Substitutions in a nanobody against a methylated-DNA–protein-cysteine methyltransferase

The target was a methylated-DNA–protein-cysteine methyltransferase from the Parcubacteria group, a type of enzyme that repairs alkylated guanine in DNA.

Target sequence, possibly a single domain of the protein: MSRRLQTPEHAFASAVTEVVRSLSRGETVSYAEVARRAGYSGAARAVGSLMRKNHDPSVPCHRVIRSDGRCGEYNGGGEQKKAERLEQEGIALGMRIVAGQKTWYIKQSIV

The site of interest lay mainly on two helical stretches, Ala11 to Ser22 and Glu33 to Ala38, together with the loop residues Gln6, Ser24, Glu27, Gly39 and Tyr40. The binder was a nanobody (VHH) of 112 residues.

Starting nanobody: EVQLVESGGGLVQAGGSLRLSCVASGIILGDRLLAWYRQPPGNERDWVATIVGDRINYADSVKGRFTVSRDNAKNTLYLQMNSLEPEDTATYYCWDGRNGIWGQGTLVTVSS

This is the structural model for those sequences.
Amino acid sequence: MSRRLQTPEHAFASAVTEVVRSLSRGETVSYAEVARRAGYSGAARAVGSLMRKNHDPSVPCHRVIRSDGRCGEYNGGGEQKKAERLEQEGIALGMRIVAGQKTWYIKQSIV
Amino acid sequence: EVQLVESGGGLVQAGGSLRLSCVASGIILGDRLLAWYRQPPGNERDWVATIVGDRINYADSVKGRFTVSRDNAKNTLYLQMNSLEPEDTATYYCWDGRNGIWGQGTLVTVSS
């Protein structure tokens, strides 16, 4: 397929995907910070939607978390699996029960 | 045959300045998503700054000391680094965010 012309939607998805692909092992960033780095400040919700639809294993979407420190949703097996992957990368996590459901939070500062 | 070639790295004393260049060939830089990253010795690659169109964003650690600019006539991205600190020692890479392409890097060493 030609890469000479891209729609606005394709440009957004491409930029966000490449920002996420640039994240290192052991690094976490918020959805808002991904949007800011991609040049689409204020598009945190759209970044989240894109990460939920991601099926490319080379894109480390598990490294993108909520600004309040919660791991959040993860298409690769849910929030617990996301937390496990982050822990394997050396990120310290805690677990809380909120409204009867287990939730996982990073113990580090959020960017 | 898209290539990004960084230059301008070297040894500089703390408090000094350097300007890095990233010359592109095989693409026109234009308004696309571009960034600078750095990799300190023995560490992972860290984001430094992003430019897309007229919007520029900096990592907190470099804000106020580093300036990104682009010269489209020369197809070149620049990083002006002022008030350098030993913690700025790293290999600096430019990155084309549209294609996910990295340059080869240029080493900056800041001595105390």

Numbering runs sequentially along each chain and follows no antibody scheme. All structures and outcomes here were computed, and no statement about binding has been checked by experiment. Each variant was made from, and compared with, the best design up to that point, called the baseline. The first baseline was the starting nanobody, which could not be placed on the target with confidence.

1. Leu33→Asn + Tyr58→Thr had a negative predicted effect. The pair replaced a hydrophobic side chain in CDR1 and an aromatic one in CDR2 with small polar groups. Neither design had a reliable pose, so the loss could not be traced to a contact, and the baseline stayed.

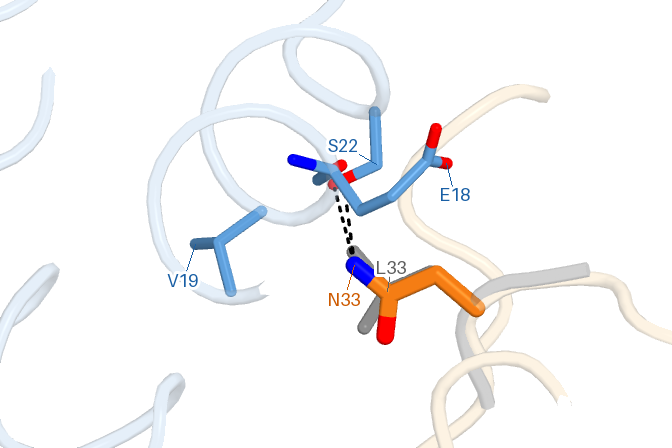
Leu33→Asn near target Glu18, Val19 and Ser22, with the old binder laid onto the new pose; in all close-ups the old side chain is gray, the new one orange and the target's residues blue. Each close-up shows one of several predicted models, with close polar atoms joined by dashes; some don't hold up in repeat predictions, and the text doesn't count them.

2. With Arg98→Leu, predicted affinity fell. This CDR3 substitution exchanged a long, positively charged side chain for a branched hydrocarbon. The binding mode was uncertain with either residue, and Arg98 was retained.

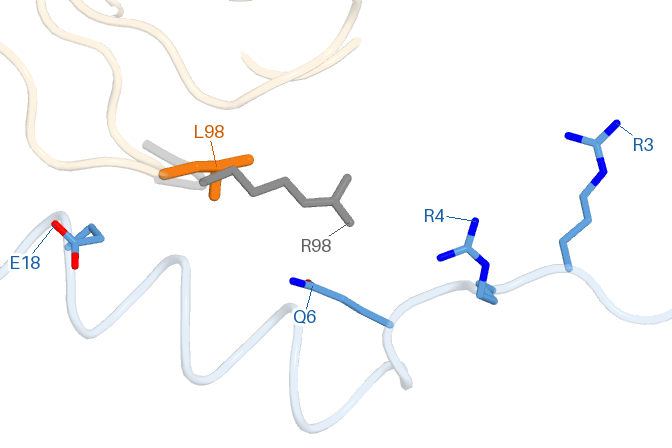
Arg98→Leu with target Arg3, Arg4, Gln6 and Glu18.

3. Asn57→Glu lowered predicted affinity. Glutamate lengthened this CDR2 side chain and added a negative charge. Such a group can pair with arginine, of which the target had many, but no dependable pose showed it doing so. The substitution was dropped.

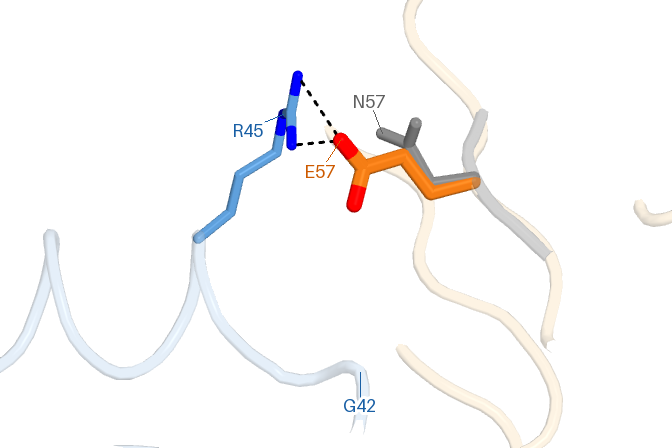
Asn57→Glu near target Gly42 and Arg45, with the old binder superposed on the new pose.

4. For Leu33→Val + Thr50→Tyr, the predicted effect was negative. One side chain shrank in CDR1 while a large ring appeared in CDR2. The nanobody's placement remained unresolved, and the two contributions could not be separated. Neither was kept.

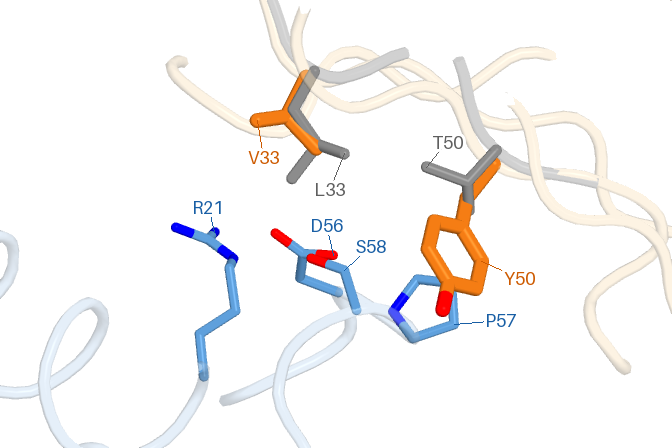
Leu33→Val + Thr50→Tyr beside target Arg21, Asp56, Pro57 and Ser58, with the old binder laid onto the new pose.

5. Gly100→Pro brought a fall in predicted affinity. Glycine allows the widest range of backbone angles, whereas proline restricts them and lacks a backbone NH. That restriction may have suited CDR3 poorly, though there was no trustworthy complex to check this against. The baseline was unchanged.

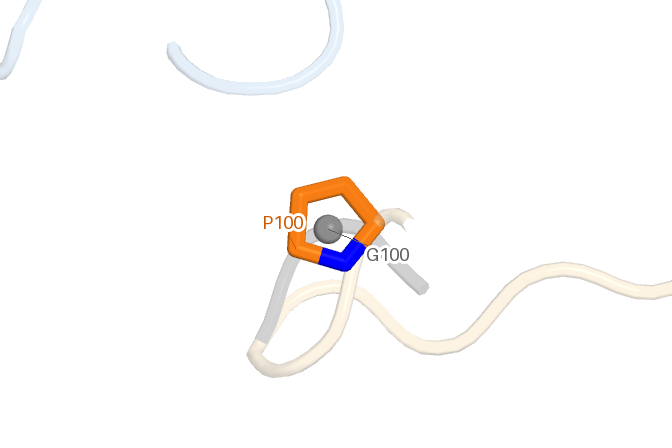
Gly100→Pro, with the old binder overlaid on the new pose and no target residue close enough to be drawn.

6. Arg98→Glu was negative in its predicted effect. Reversing the charge in CDR3 left the pose undetermined. Both leucine and glutamate had now fared worse than arginine here, for reasons that no contact revealed, and arginine stayed.

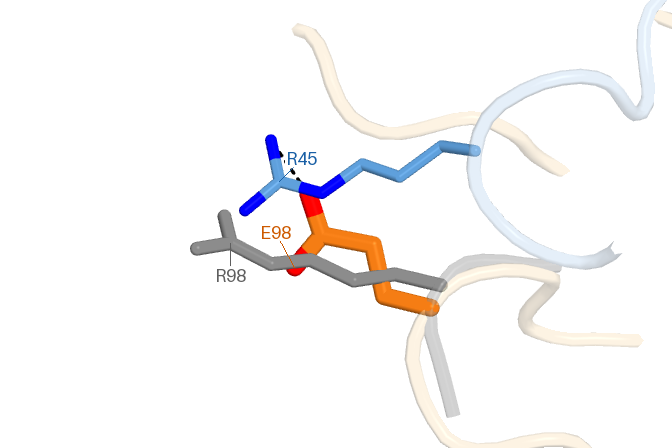
Arg98→Glu with target Arg45.

7. After Gly97→Arg, predicted affinity dropped. A CDR3 position with no side chain received a bulky cation, which would demand room and could limit the loop's flexibility. No credible interface emerged, and the glycine was kept.

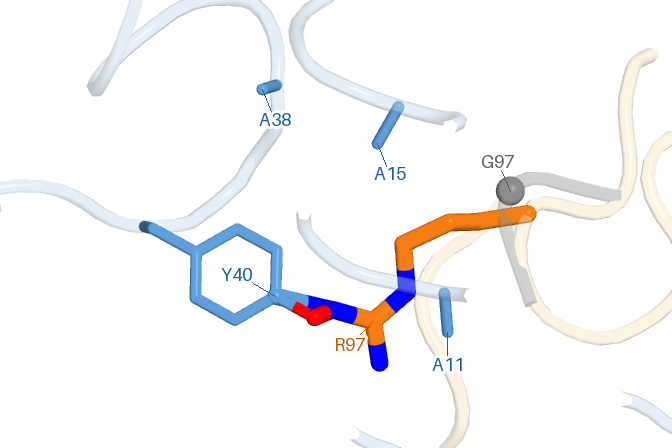
Gly97→Arg near target Ala11, Ala15, Ala38 and Tyr40, with the old binder laid onto the new pose.

8. Asn57→Asp made predicted affinity fall. Aspartate is nearly the same shape as asparagine, but carries a negative charge and lacks its hydrogen-bond donor. Together with the glutamate result, this hinted that an acid was unhelpful at this CDR2 position, although the pose was again uncertain. The variant was set aside.

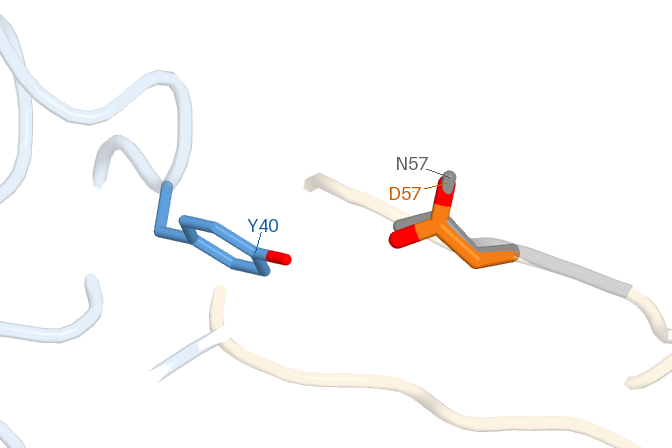
Asn57→Asp beside target Tyr40, with the old binder superposed on the new pose.

9. Arg55→Lys + Gly97→Asp gave a negative predicted effect. Lysine preserved the positive charge in CDR2 with fewer hydrogen-bond donors, while aspartate added an acid to CDR3. Without a settled binding mode, either could have been responsible, and both were discarded.

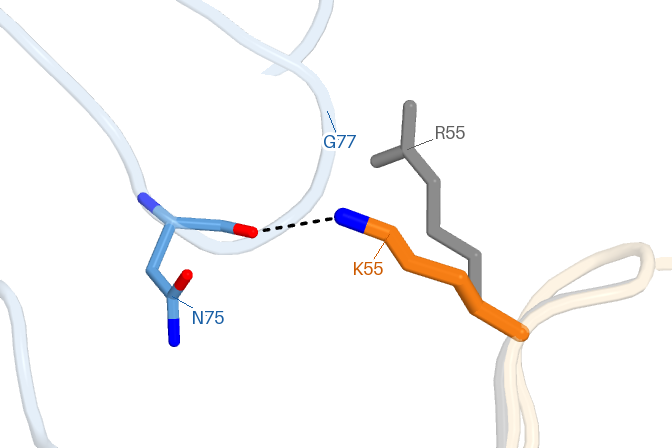
Arg55→Lys near target Asn75 and Gly77, with the old binder laid onto the new pose.

10. With Arg55→His + Arg98→Leu, predicted affinity declined. The pair removed an arginine from each of CDR2 and CDR3, and the placement stayed unreliable. Leucine at 98 had already been unfavorable alone, so little could be learned about the histidine. The baseline stood.

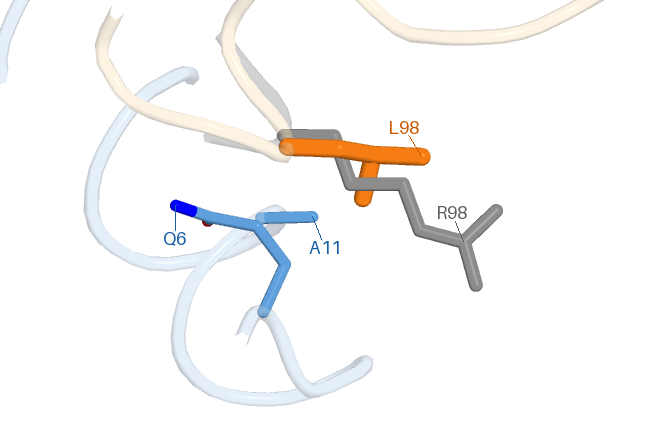
Arg98→Leu near target Gln6 and Ala11, with the old binder overlaid on the new pose.

11. The predicted effect of Asn57→Ser + Gly100→Tyr was negative. Serine shortened a polar side chain in CDR2, and tyrosine added a broad aromatic surface to CDR3. Tyrosine is common in antibody interfaces, but this variant gained no well-defined one and was not carried forward.

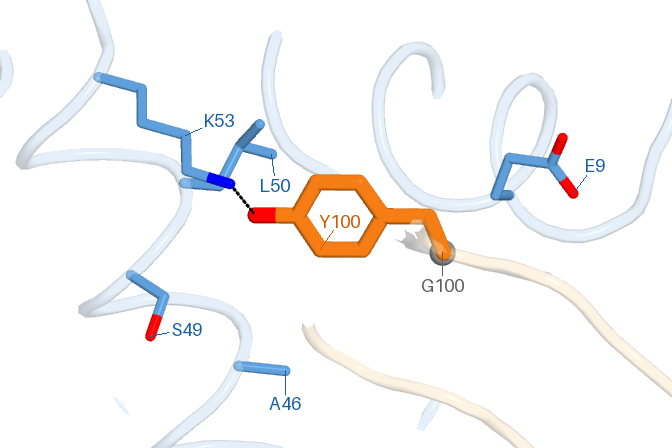
Gly100→Tyr near target Glu9, Ala46, Ser49, Leu50 and Lys53, with the old binder laid onto the new pose.

12. Asn99→Met + Gly100→Leu reduced predicted affinity. Two adjacent CDR3 positions became hydrophobic, which generally pays only when the added surface can be buried. No convincing pose showed such burial, and both original residues remained.

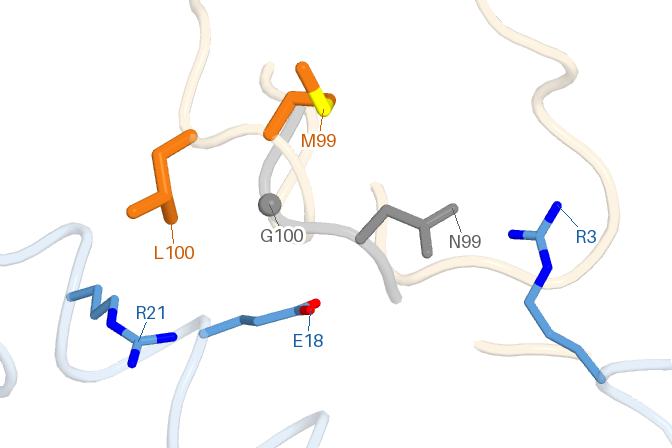
Asn99→Met + Gly100→Leu with target Arg3, Glu18 and Arg21.

13. On making Asn57→His, predicted affinity fell. Histidine kept the ability to form hydrogen bonds but put a larger, rigid ring in CDR2. The complex was too uncertain to explain the result, and Asn57 stayed in the baseline.

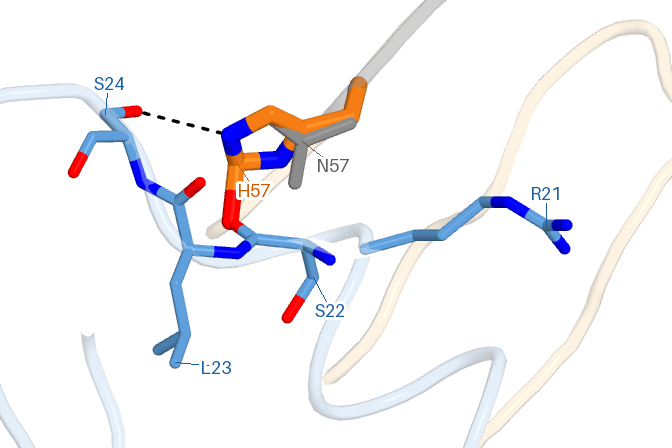
Asn57→His beside target Arg21, Ser22, Leu23 and Ser24, with the old binder superposed on the new pose.

14. Arg55→Gly had a negative effect on predicted affinity. It removed the entire side chain and loosened the CDR2 backbone. Because this was a single substitution, it showed that arginine was preferred to glycine here, even though neither design offered reliable contacts. Arg55 was retained.

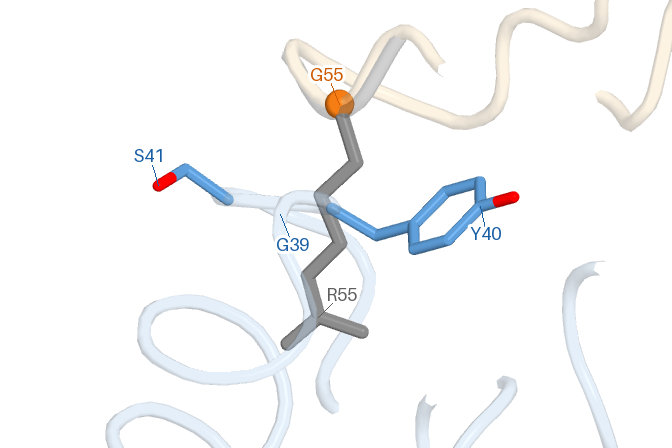
Arg55→Gly near target Gly39, Tyr40 and Ser41, with the old binder laid onto the new pose.

15. With Leu33→Val + Thr50→Glu, the predicted effect was negative, and the pose remained in doubt. Valine in CDR1 had now fared poorly alongside both an aromatic and an acidic residue at CDR2 position 50. It was never tried alone, so it could not be singled out. The starting nanobody remained the baseline.

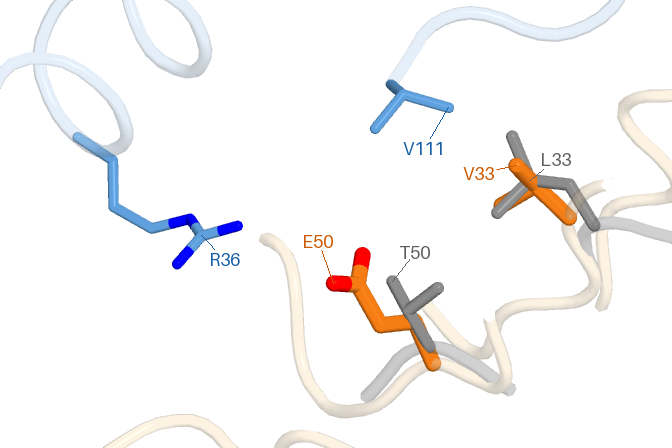
Leu33→Val + Thr50→Glu near target Arg36 and Val111, with the old binder overlaid on the new pose.

16. Gly100→Asn raised predicted affinity sharply. Where the glycine design had no dependable placement, the variant settled on the site, with Asn100 of CDR3 just grazing target Arg21 and Ser22. Such light contact did not by itself explain so large a gain. Asparagine tolerates some of the unusual backbone angles open to glycine while adding a small polar group, so it may have steadied a useful loop shape. That would fit the poorer results of the variants carrying proline, tyrosine or leucine here, although the last two each came with a second substitution. This variant became the baseline.

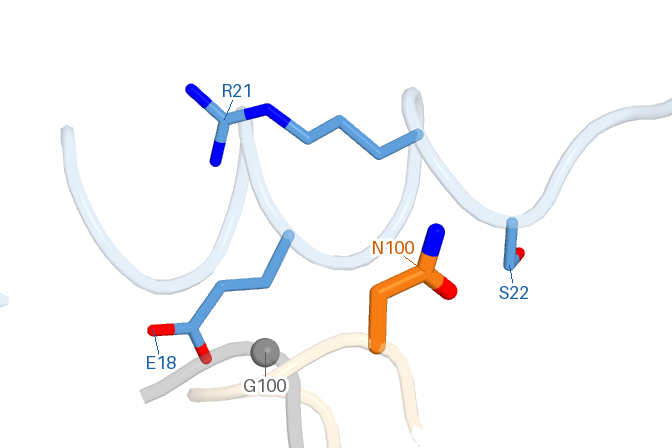
Gly100→Asn with target Glu18, Arg21 and Ser22.

17. Asn57→Ala + Asn99→Thr had a strongly positive predicted effect. In the baseline, Asn57 of CDR2 lay against target Arg36 and formed hydrogen bonds to that residue's backbone and to target Ser41. Alanine gave up both bonds and only brushed Arg36. CDR3 position 99 made no lasting contact with the target as either asparagine or threonine, but the neighboring Asn100 gained a hydrogen bond to the backbone of target Arg21. The smaller residue at 57 may have let the nanobody seat differently, or threonine may have adjusted CDR3 from within. Neither substitution was tried alone, so the credit belonged to the pair, and both entered the baseline.

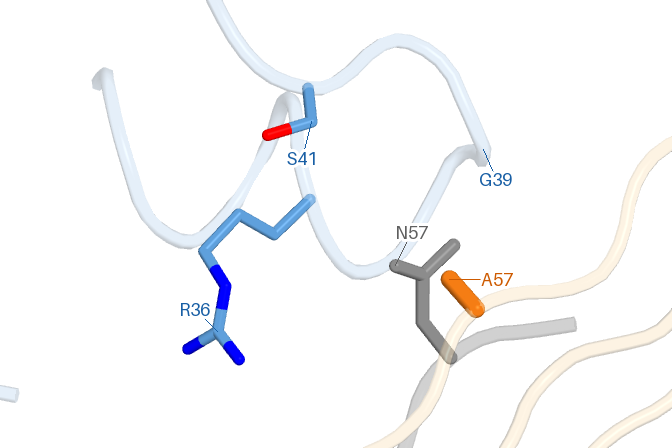
Asn57→Ala with target Arg36, Gly39 and Ser41.

18. With Arg55→Tyr, predicted affinity fell steeply. Arg55 of CDR2 had rested against target Gly39 and Tyr40 and made a hydrogen bond to the Gly39 backbone. With tyrosine, the nanobody could no longer be placed reliably. Arginine's long, flexible side chain can lie along an aromatic ring while donating a hydrogen bond, a combination that a rigid phenol probably could not reproduce at this loop. The earlier variants with glycine, lysine or histidine here were consistent with a preference for arginine. The baseline kept Arg55.

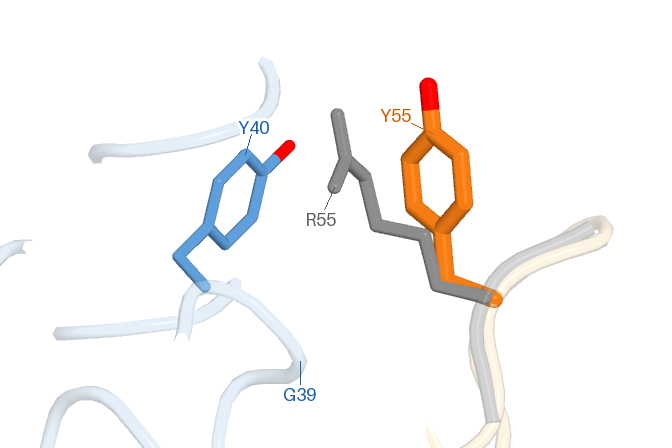
Arg55→Tyr beside target Gly39 and Tyr40, with the variant laid onto the earlier design's pose.

19. With Val52→Tyr, predicted affinity rose. The short valine in CDR2 had made only marginal contact with target Ala38. Tyrosine reached further, packing against target Ala11, Ala15 and Tyr40 and forming a hydrogen bond to the Ala11 backbone. The nanobody's Leu33 also gained packing against target Ala38. The small alanine side chains probably left room for a ring to lie close to the helix, where its hydroxyl could find a backbone partner. The substitution was kept.

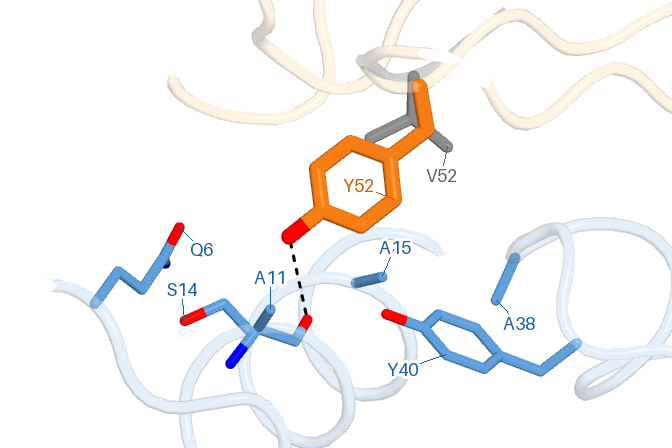
Val52→Tyr with target Gln6, Ala11, Ser14, Ala15, Ala38 and Tyr40.

Variant 19 was the best design overall. It carried Val52→Tyr + Asn57→Ala + Asn99→Thr + Gly100→Asn, its predicted affinity was far above that of the start, and its interface was modelled with confidence.

Final nanobody: EVQLVESGGGLVQAGGSLRLSCVASGIILGDRLLAWYRQPPGNERDWVATIYGDRIAYADSVKGRFTVSRDNAKNTLYLQMNSLEPEDTATYYCWDGRTNIWGQGTLVTVSS

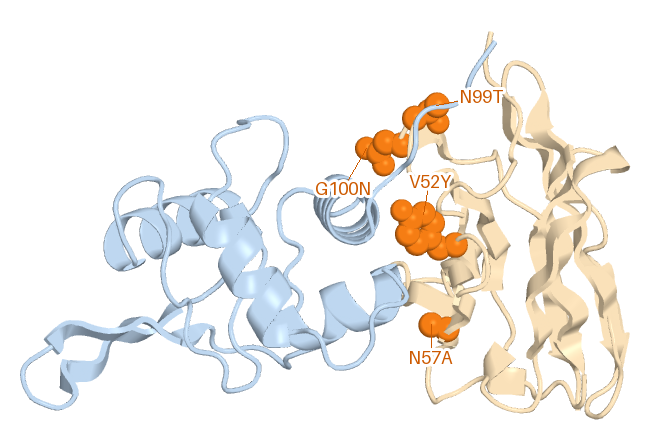
The whole final complex, with the target in pale blue, the binder in pale orange and the side chains that differ from the start as orange spheres.

For this target, the predictions favored large nonpolar or aromatic side chains laid over the small residues of the helices. The nanobody's Tyr52 covered target Ala11, Ala15 and Tyr40, its Leu33 met target Ala15 and Ala38, and its Trp95 lay against target Glu18, Val19 and Ser22. Along the second helix, the nanobody's framework Trp47 packed against target Arg36 and Arg37, framework Asp60 formed a salt bridge with Arg36, and the backbone of Tyr58 made a hydrogen bond to the same arginine. Trp47, Asp60 and Trp95 were never varied, so their roles rested on the modelled structure alone.

The predictions also favored side chains able to reach the target's backbone. Tyr52 bonded to the main chain of target Ala11, Asn100 to that of Arg21, Thr50 to that of Arg37, and Arg55 to that of Gly39 while also lying against Tyr40. The clearest preferences in the nanobody were tyrosine at 52, arginine at 55 and asparagine at 100, with alanine at 57 and threonine at 99 supported as a pair.

The change most clearly to avoid, by these predictions, was replacing Arg55 with tyrosine. Weaker evidence, from designs with uncertain poses, weighed against glycine at 55, acids or histidine at 57, arginine at 97, leucine or glutamate at 98, proline at 100, and the pairs that shrank Leu33 or put bulky residues at 100.